The starting design is an antibody Fv that sits with both of its chains against the target, a YlxR domain-containing protein from Rhodothermus marinus.

Target sequence: MSKKHVPIRSCVVCRTRRPKHELVRIVRRPDGRVELDPEQKKPGRGAYLCPQPSCWKLKAVIPRLQRALRTELDAEARAALAAWTERMQRATPADAGT

Starting design: VH: QVQLQESGPGLVAPSQSLSITCTVSGFSLTEFSVNWVRQPPGKGLEWLGMIDYDGSTSYNSALKSRLSISKDNSKSQVFLKMNSLHTDDTARYYCARELLFSFNYWGQGTTLTVSS VL: DIVLTQSPASLSASVGETVTITCRASGNVGNYLAWYQQKQGKSPQLLVYYGFFLRDGVPSRFSGSGSGTQYSLKINSLQPDDFGSYYCQHYNNNLYTFGGGTKLEIK

Backbone model:
Amino acid sequence: MSKKHVPIRSCVVCRTRRPKHELVRIVRRPDGRVELDPEQKKPGRGAYLCPQPSCWKLKAVIPRLQRALRTELDAEARAALAAWTERMQRATPADAGT
Amino acid sequence: QVQLQESGPGLVAPSQSLSITCTVSGFSLTEFSVNWVRQPPGKGLEWLGMIDYDGSTSYNSALKSRLSISKDNSKSQVFLKMNSLHTDDTARYYCARELLFSFNYWGQGTTLTVSS
Amino acid sequence: DIVLTQSPASLSASVGETVTITCRASGNVGNYLAWYQQKQGKSPQLLVYYGFFLRDGVPSRFSGSGSGTQYSLKINSLQPDDFGSYYCQHYNNNLYTFGGGTKLEIK
Repeated sequence: MSKKHVPIRSCVVCRTRRPKHELVRIVRRPDGRVELDPEQKKPGRGAYLCPQPSCWKLKAVIPRLQRALRTELDAEARAALAAWTERMQRATPADAGT
Repeated sequence: QVQLQESGPGLVAPSQSLSITCTVSGFSLTEFSVNWVRQPPGKGLEWLGMIDYDGSTSYNSALKSRLSISKDNSKSQVFLKMNSLHTDDTARYYCARELLFSFNYWGQGTTLTVSS
Repeated sequence: DIVLTQSPASLSASVGETVTITCRASGNVGNYLAWYQQKQGKSPQLLVYYGFFLRDGVPSRFSGSGSGTQYSLKINSLQPDDFGSYYCQHYNNNLYTFGGGTKLEIK
């Protein structure tokens, strides 16, 4: 873990490095729950993703989140993640041909 | 606990320069960007410019020739300078912290009146 | 270079009604669109960011939606505390732009 403040984080899916204020945080809370934390306020171990649709495909996100958060996602967390990924995909303006 | 507070001269004559200071607390200027926004009386919001964590800046293209934003990370201060003031520059001036390309914390704003 | 056009410029509605405010962009802005509420004499307050995330503490009767060049803020079951001005804002290419605003008045 870093011993100093470093404002740069890597997206767990595409590995692009960005300032953390340009990323969406997902947190594993101290009680073990996995939650969306886009305001970056919740305590716990964080993982970061780019706010672009290509980084929010469920099959790609699950294994990378499990690795980054050092936990398996239970049924509740997987259902929440499916809802988050669907919203991330629907809210994005349509690209030509997607 | 995140706070921003603007301070400025209040009243300035036309053709002079403005300098406003944004003092921040509860976060580091080395980790977040700060943006400047103004609002003329009874009108809408207008983005002026920003300074990012690394000191890079961007400005409203219509005002770019008159604007300069700088900061002092160690003093937690961001500075807005605007030259060649017009009466149309009369407005309330805000600084705001950015997260995910939106402004999640705002100062109370400080009013600038440009009058002869 | 993107221009945001909000409509309507002003709106009167009764408590309990559902209202929708729209923000049309002159080009594709992606999900980089936010909504703010500003009450008389106060600083703007973020309501919705990245197109649909609700700021913590914002009631679930507020929602953002849209894609391409058309975005909306919907307020279900309008409450007296909801009147004020509303602004959309986008980000593109290190530039930010606000819409012209919508004044919501309660009848």

Numbering runs sequentially along each chain. H: and L: mark the binder's heavy and light chains, and unprefixed residues are the target's, so H21 is a target histidine. Every structure and binding effect here comes from computation rather than measurement.

The heavy chain gathers around the target loop holding H21 and E22, with CDR-H3 reaching on to V24, E39 and P51. The light chain lies against P38, E39, P51 and the helix carrying R87, M88 and A91. Each variant is built on, and compared with, the best design up to that point, called the parent.

By the model's reckoning, the H:T30V and H:S33Y variant is a much weaker binder than the parent. These CDR-H1 residues originally just graze P7 and H21, respectively, and the variant cannot be placed reliably on the target. A tyrosine might crowd H21, or the threonine hydroxyl might support the loop, but the pair does not separate these possibilities.

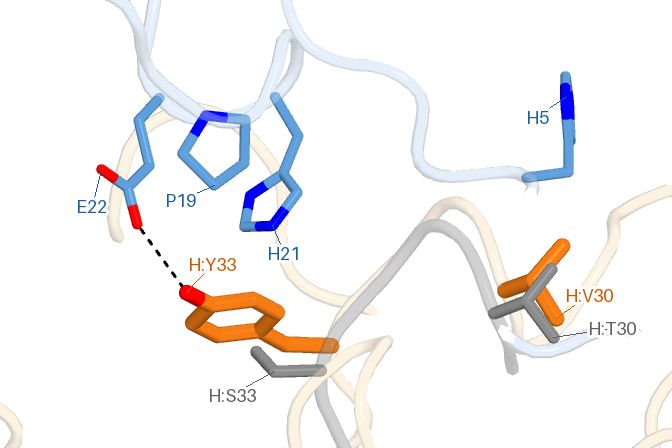
H:T30V and H:S33Y near target H5, P19, H21 and E22, with old side chains gray, new ones orange and target residues blue. These views use one predicted model apiece and draw its polar contacts as dashes; the text goes by what most predictions agree on, which may be fewer bonds.

H:L100E with H:Y105E likely makes a far poorer binder. In the parent, H:L100 forms a backbone-to-backbone hydrogen bond with H21 and nestles against E22, L23, V24 and P51, while H:Y105 only brushes K41. No dependable pose emerges afterward. Burying a carboxylate in a largely nonpolar site beside E22 is a plausible cost, though both CDR-H3 replacements may contribute.

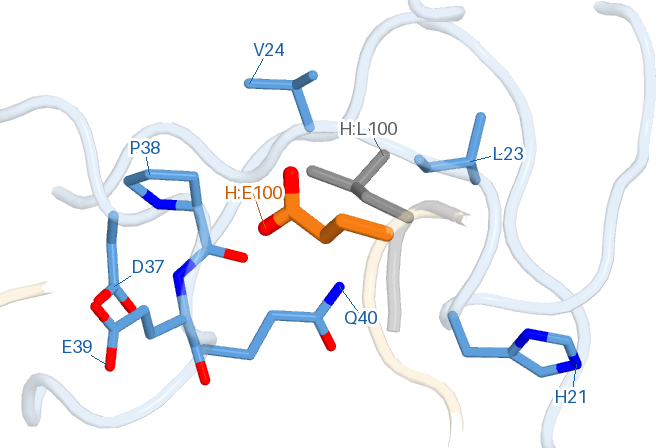
H:L100E near target H21, L23, V24 and P38, with the variant laid onto the earlier design's pose.

With L:L54K, predicted binding is essentially unaffected. Leucine and lysine alike make only glancing contact with E39 from CDR-L2, so the new charge finds no salt bridge. Elsewhere, L:N31 loses its hydrogen bond to the T92 backbone and L:F52 leaves M88, at little apparent cost. The parent stays.

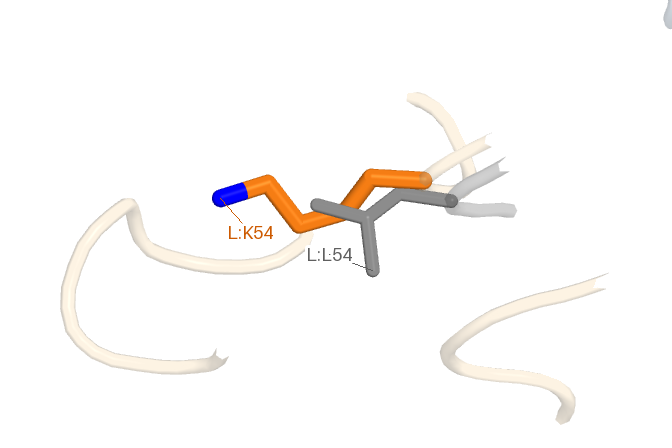
L:L54K, with no target residue close enough to be drawn.

The model rates the L:R55A variant a weaker binder than the parent. This CDR-L2 arginine forms a salt bridge with E39, and with alanine the pose becomes uncertain. Since the neighboring L:D56 also lies close to E39, a long, positive side chain here may help two acidic groups tolerate each other.

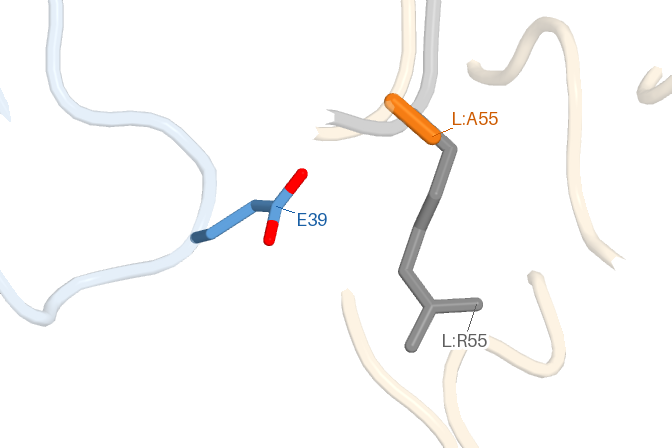
L:R55A beside target E39.

L:G30F with L:Y50R is likely a much poorer binder. L:G30 in CDR-L1 skims P93, while L:Y50 in CDR-L2 rests against P51 and M88 and hydrogen-bonds to the P51 backbone. The variant has no trustworthy pose. Arginine may suit that nonpolar patch badly, but the added phenylalanine cannot be excluded as a cause.

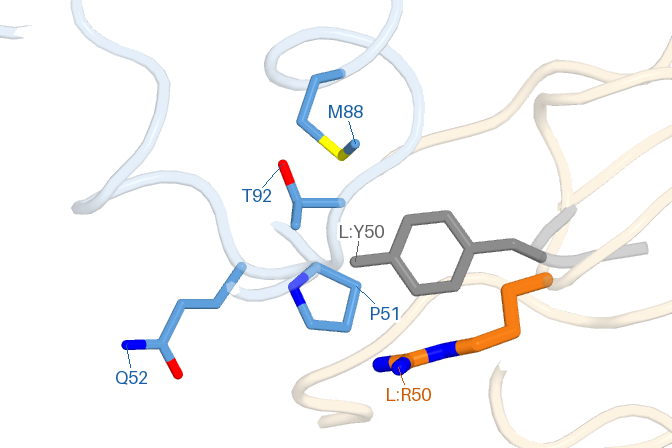
L:Y50R near target P51, Q52, M88 and T92.

On combining H:L99Y and H:L100E, predicted binding suffers badly. The parent's H:L99 fits against H21, E39 and Q40, next to the site H:L100 fills. With a larger ring at one position and a charge at the other, the model finds no convincing placement. Glutamate at H:100 again accompanies a large loss, though again with a second replacement.

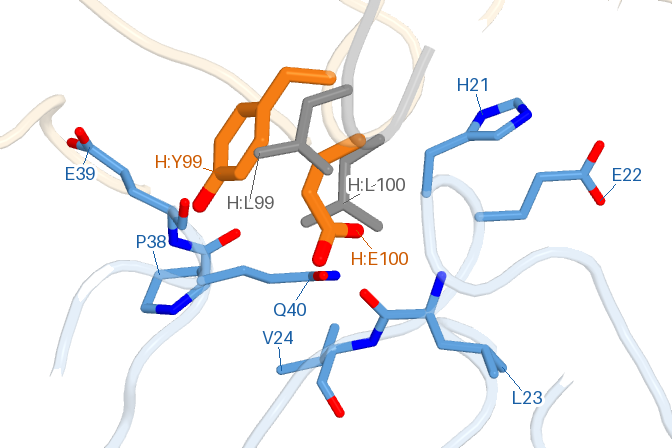
H:L99Y and H:L100E near target H21, E22, V24, E39 and Q40, with the variant laid onto the earlier design's pose.

By the model's reckoning, the L:Y32L and L:F52N variant binds far more weakly than the parent. L:Y32 starts with only a light touch on P51, whereas L:F52 covers R87, M88 and A91 and hydrogen-bonds to R87 through its own backbone. The variant's pose is unreliable. Small, polar asparagine probably covers the helix poorly, although either lost ring could matter.

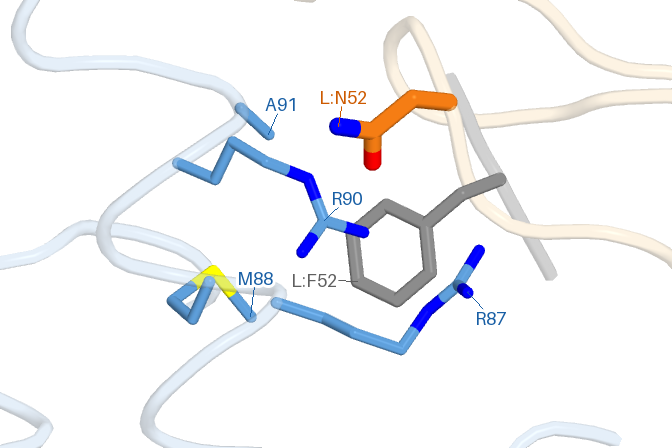
L:F52N near target R87, M88, R90 and A91.

L:N31G likely gives a better binder than the parent. The CDR-L1 asparagine contacts A91 and T92 and hydrogen-bonds to T92, including its backbone; glycine merely grazes A91. Nearby, however, L:Y49 gains contact with W84, L:Y50 with A91 and L:F53 with R87, while L:F52 loses M88. Removing the side chain may let these rings settle against the helix, outweighing exposed hydrogen bonds that water could supply anyway. This variant becomes the parent.

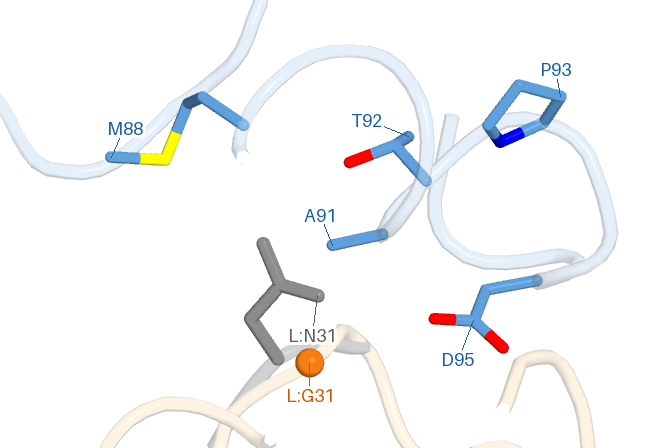
L:N31G near target M88, A91, T92 and P93.

With H:L99F and H:L100M together, computed binding falls sharply. In this parent, H:L99 still meets H21, E39 and Q40, and H:L100 has added P38 to its neighbors. Both replacements are hydrophobic, yet no credible pose results, suggesting that shape matters at the tip of CDR-H3.

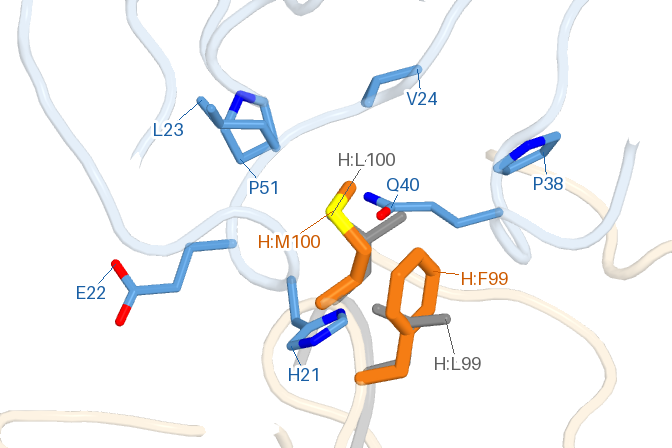
H:L99F and H:L100M near target H21, E22, V24, P38 and Q40.

The model judges H:L100M alone a much weaker binder than the parent. Leucine's hydrogen bond to H21 and its contacts with E22, L23, V24, P38 and P51 give way to an uncertain pose. Methionine is similar in size but unbranched and more flexible, so the site seems to favor leucine's compact fork. This replacement could account for the previous loss without any help from H:L99F.

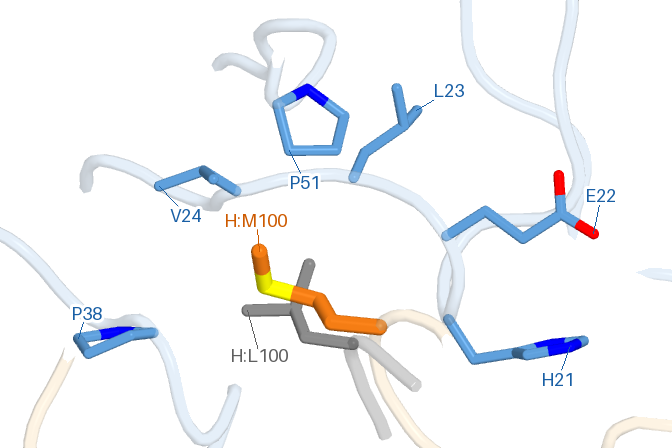
H:L100M near target H21, E22, L23, V24, P38 and P51.

H:F32Y with H:S33R is likely on par with the parent. At H:32, the ring keeps its contact with H21, leaves K20 and adds a hydrogen bond to H21. At H:33, a faint contact with H21 becomes a salt bridge to E22. The pose shifts: H:Y53 reaches V6 and hydrogen-bonds to E22, and H:Y105 bonds to K41. Meanwhile, H:E31 loses its hydrogen bond to H5 and salt bridge to K20, and H:D52 its bond to H21. Gains and losses appear to cancel, and the parent stays.

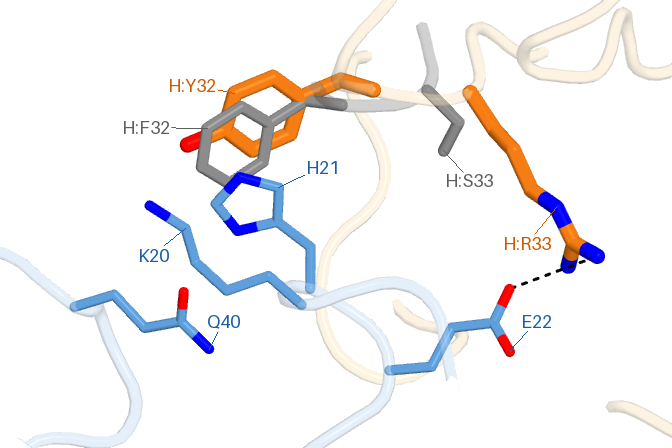
H:F32Y and H:S33R near target K20, H21, E22 and Q40.

With L:G31K, predicted binding suffers. Glycine's slight contact with A91 is gone, and lysine finds no lasting partner. Farther away, H:L100 loses P38 and L:D56 loses its backbone hydrogen bond to E39, although H:D52 does move away from the like-charged E22. As with asparagine, a side chain at L:31 seems to interfere with how the rest of the binder seats.

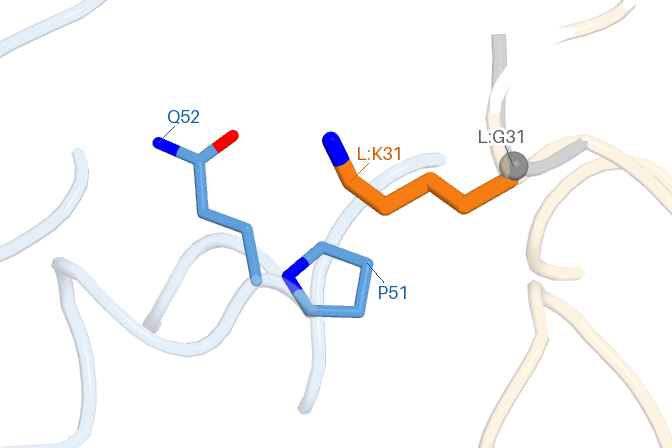
L:G31K near target P51 and Q52, with the old binder laid onto the new pose.

By the model's reckoning, the H:L99F and L:Y49F variant is a far weaker binder. The parent has H:L99 against H21, E39 and Q40, and the framework residue L:Y49 against P38 and W84; the variant cannot be positioned with confidence. L:Y49 shows no hydrogen bond to the target, so crowding at H:99 is the more tempting explanation, but neither replacement is tested alone.

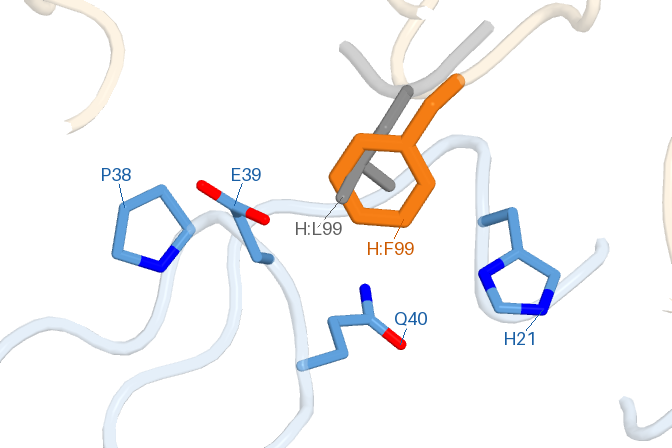
H:L99F near target H21, P38, E39 and Q40.

H:D52N with L:Y50L likely makes a better binder. The CDR-H2 aspartate hydrogen-bonds to H21 but sits near the negative E22; asparagine removes that repulsion and keeps no persistent target contact. At L:50, leucine retains P51 while giving up tyrosine's hydrogen bond and its contacts with M88 and A91. Elsewhere, the H:E31 backbone gains a hydrogen bond to H21 and H:E98 loses one. Charge relief, an easier fit, or both could explain the gain, and the pair is carried forward.

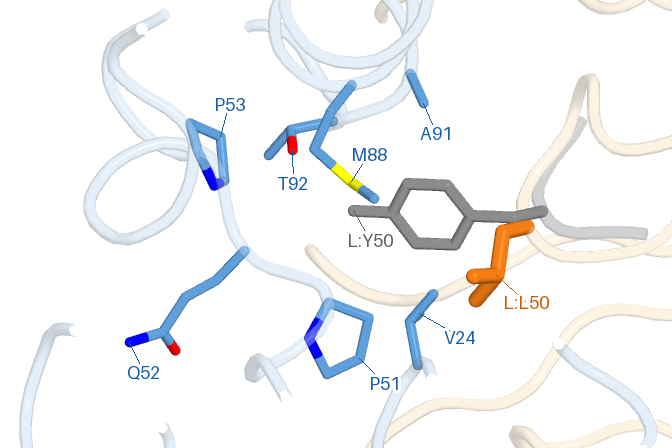
L:Y50L near target V24, P51, M88 and A91.

On adding L:V29A and L:R55K, predicted binding improves. In CDR-L1, L:29 trades a marginal contact with P93 for one with A94. At L:55, lysine only brushes E39, and the salt bridge disappears. The contacts do not explain the improvement, but the bridge is evidently dispensable here; unlike alanine, lysine keeps a positive charge near E39 and L:D56. Both replacements join the parent.

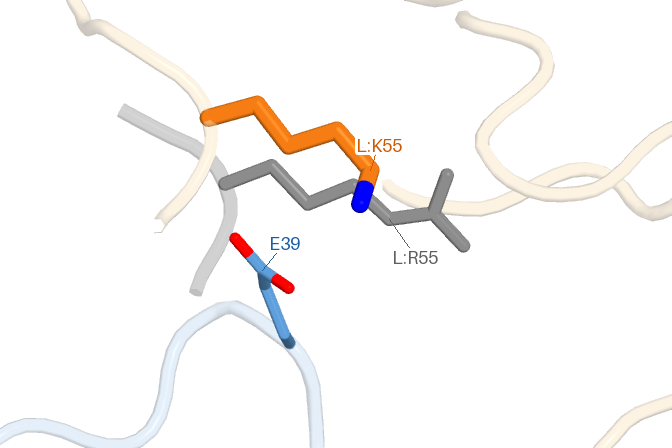
L:R55K beside target E39.

The model finds the L:G30Y and L:G51I variant about as good a binder as the parent. L:30 goes from skimming P93 and A94 to leaning on T92, and L:51, previously without a consistent partner, now meets A91. There is apparently room for bulk here, but the added contact may be offset by losing glycine's backbone freedom. Neither replacement is kept.

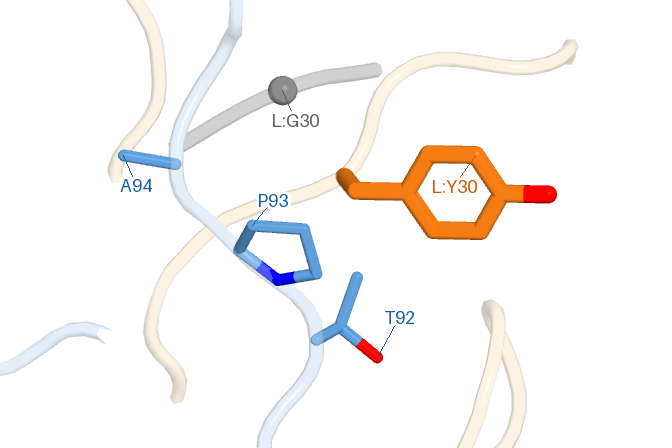
L:G30Y near target T92, P93 and A94.

L:L50Y, which restores the original residue, likely gives a far poorer binder than the parent. Leucine contacts only P51, whereas tyrosine regains M88, A91 and the hydrogen bond to the P51 backbone. This single replacement shows that the model prefers leucine in this background, despite its smaller footprint. The contacts give no direct reason; perhaps the rigid ring keeps its neighbors from seating well.

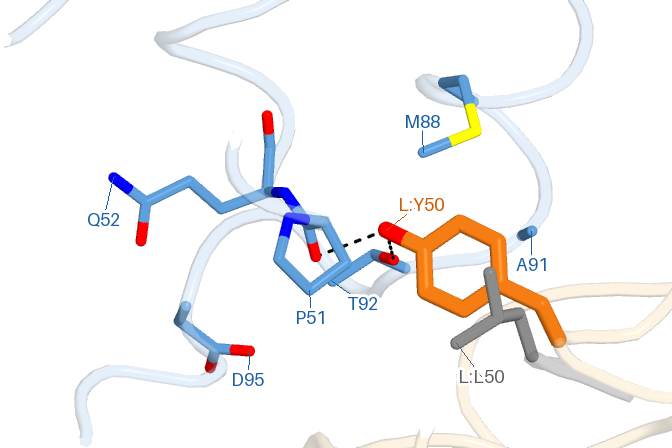
L:L50Y near target P51, Q52, M88, A91 and T92.

The best design overall therefore carries H:D52N, L:V29A, L:N31G, L:Y50L and L:R55K. It has a confidently modelled interface and is predicted to bind far better than the starting design.

Final design: VH: QVQLQESGPGLVAPSQSLSITCTVSGFSLTEFSVNWVRQPPGKGLEWLGMINYDGSTSYNSALKSRLSISKDNSKSQVFLKMNSLHTDDTARYYCARELLFSFNYWGQGTTLTVSS VL: DIVLTQSPASLSASVGETVTITCRASGNAGGYLAWYQQKQGKSPQLLVYLGFFLKDGVPSRFSGSGSGTQYSLKINSLQPDDFGSYYCQHYNNNLYTFGGGTKLEIK

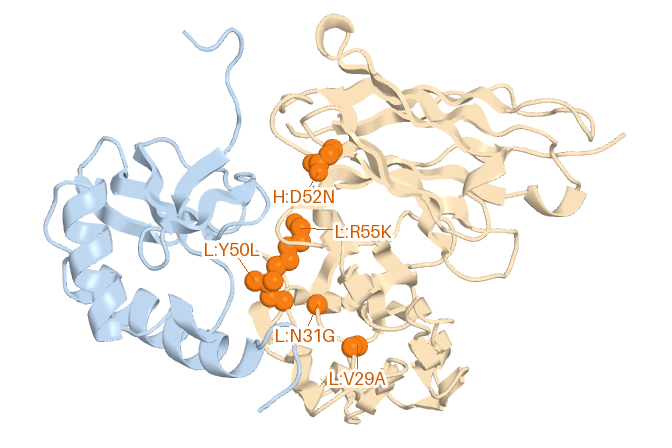
The whole final complex, with the target pale blue, the binder pale orange and side chains that differ from the start as orange spheres.

On the heavy chain, the predictions favor leucine at H:100, bonded through its backbone to H21 and fitted against E22, L23, V24 and P38. Even methionine fares badly there. H:L99 is also worth keeping, although the aromatic replacements that accompany losses are never isolated. In the final model, H:E31, H:F32, H:S33 and H:E98 surround H21, H:F101 meets E22, and H:Y53 covers P7, I8 and P19. Neutral asparagine at H:52 seems sensible near E22, though its own contribution is unproven.

On the light chain, the predictions favor a nonpolar face, with L:Y49, L:F52 and L:F53 spread along the helix from W84 to A91 and L:Y32 hydrogen-bonded to the P51 backbone. That face does best with glycine at L:31 and leucine at L:50. Near E39, where the L:D56 backbone makes a hydrogen bond, a positive residue at L:55 is favored over alanine, with or without a salt bridge.

The modelled results argue against reshaping or charging the CDR-H3 tip, putting asparagine or lysine at L:31, and adding contacts for their own sake. This target appears to reward a close overall fit, even at the price of individual hydrogen bonds.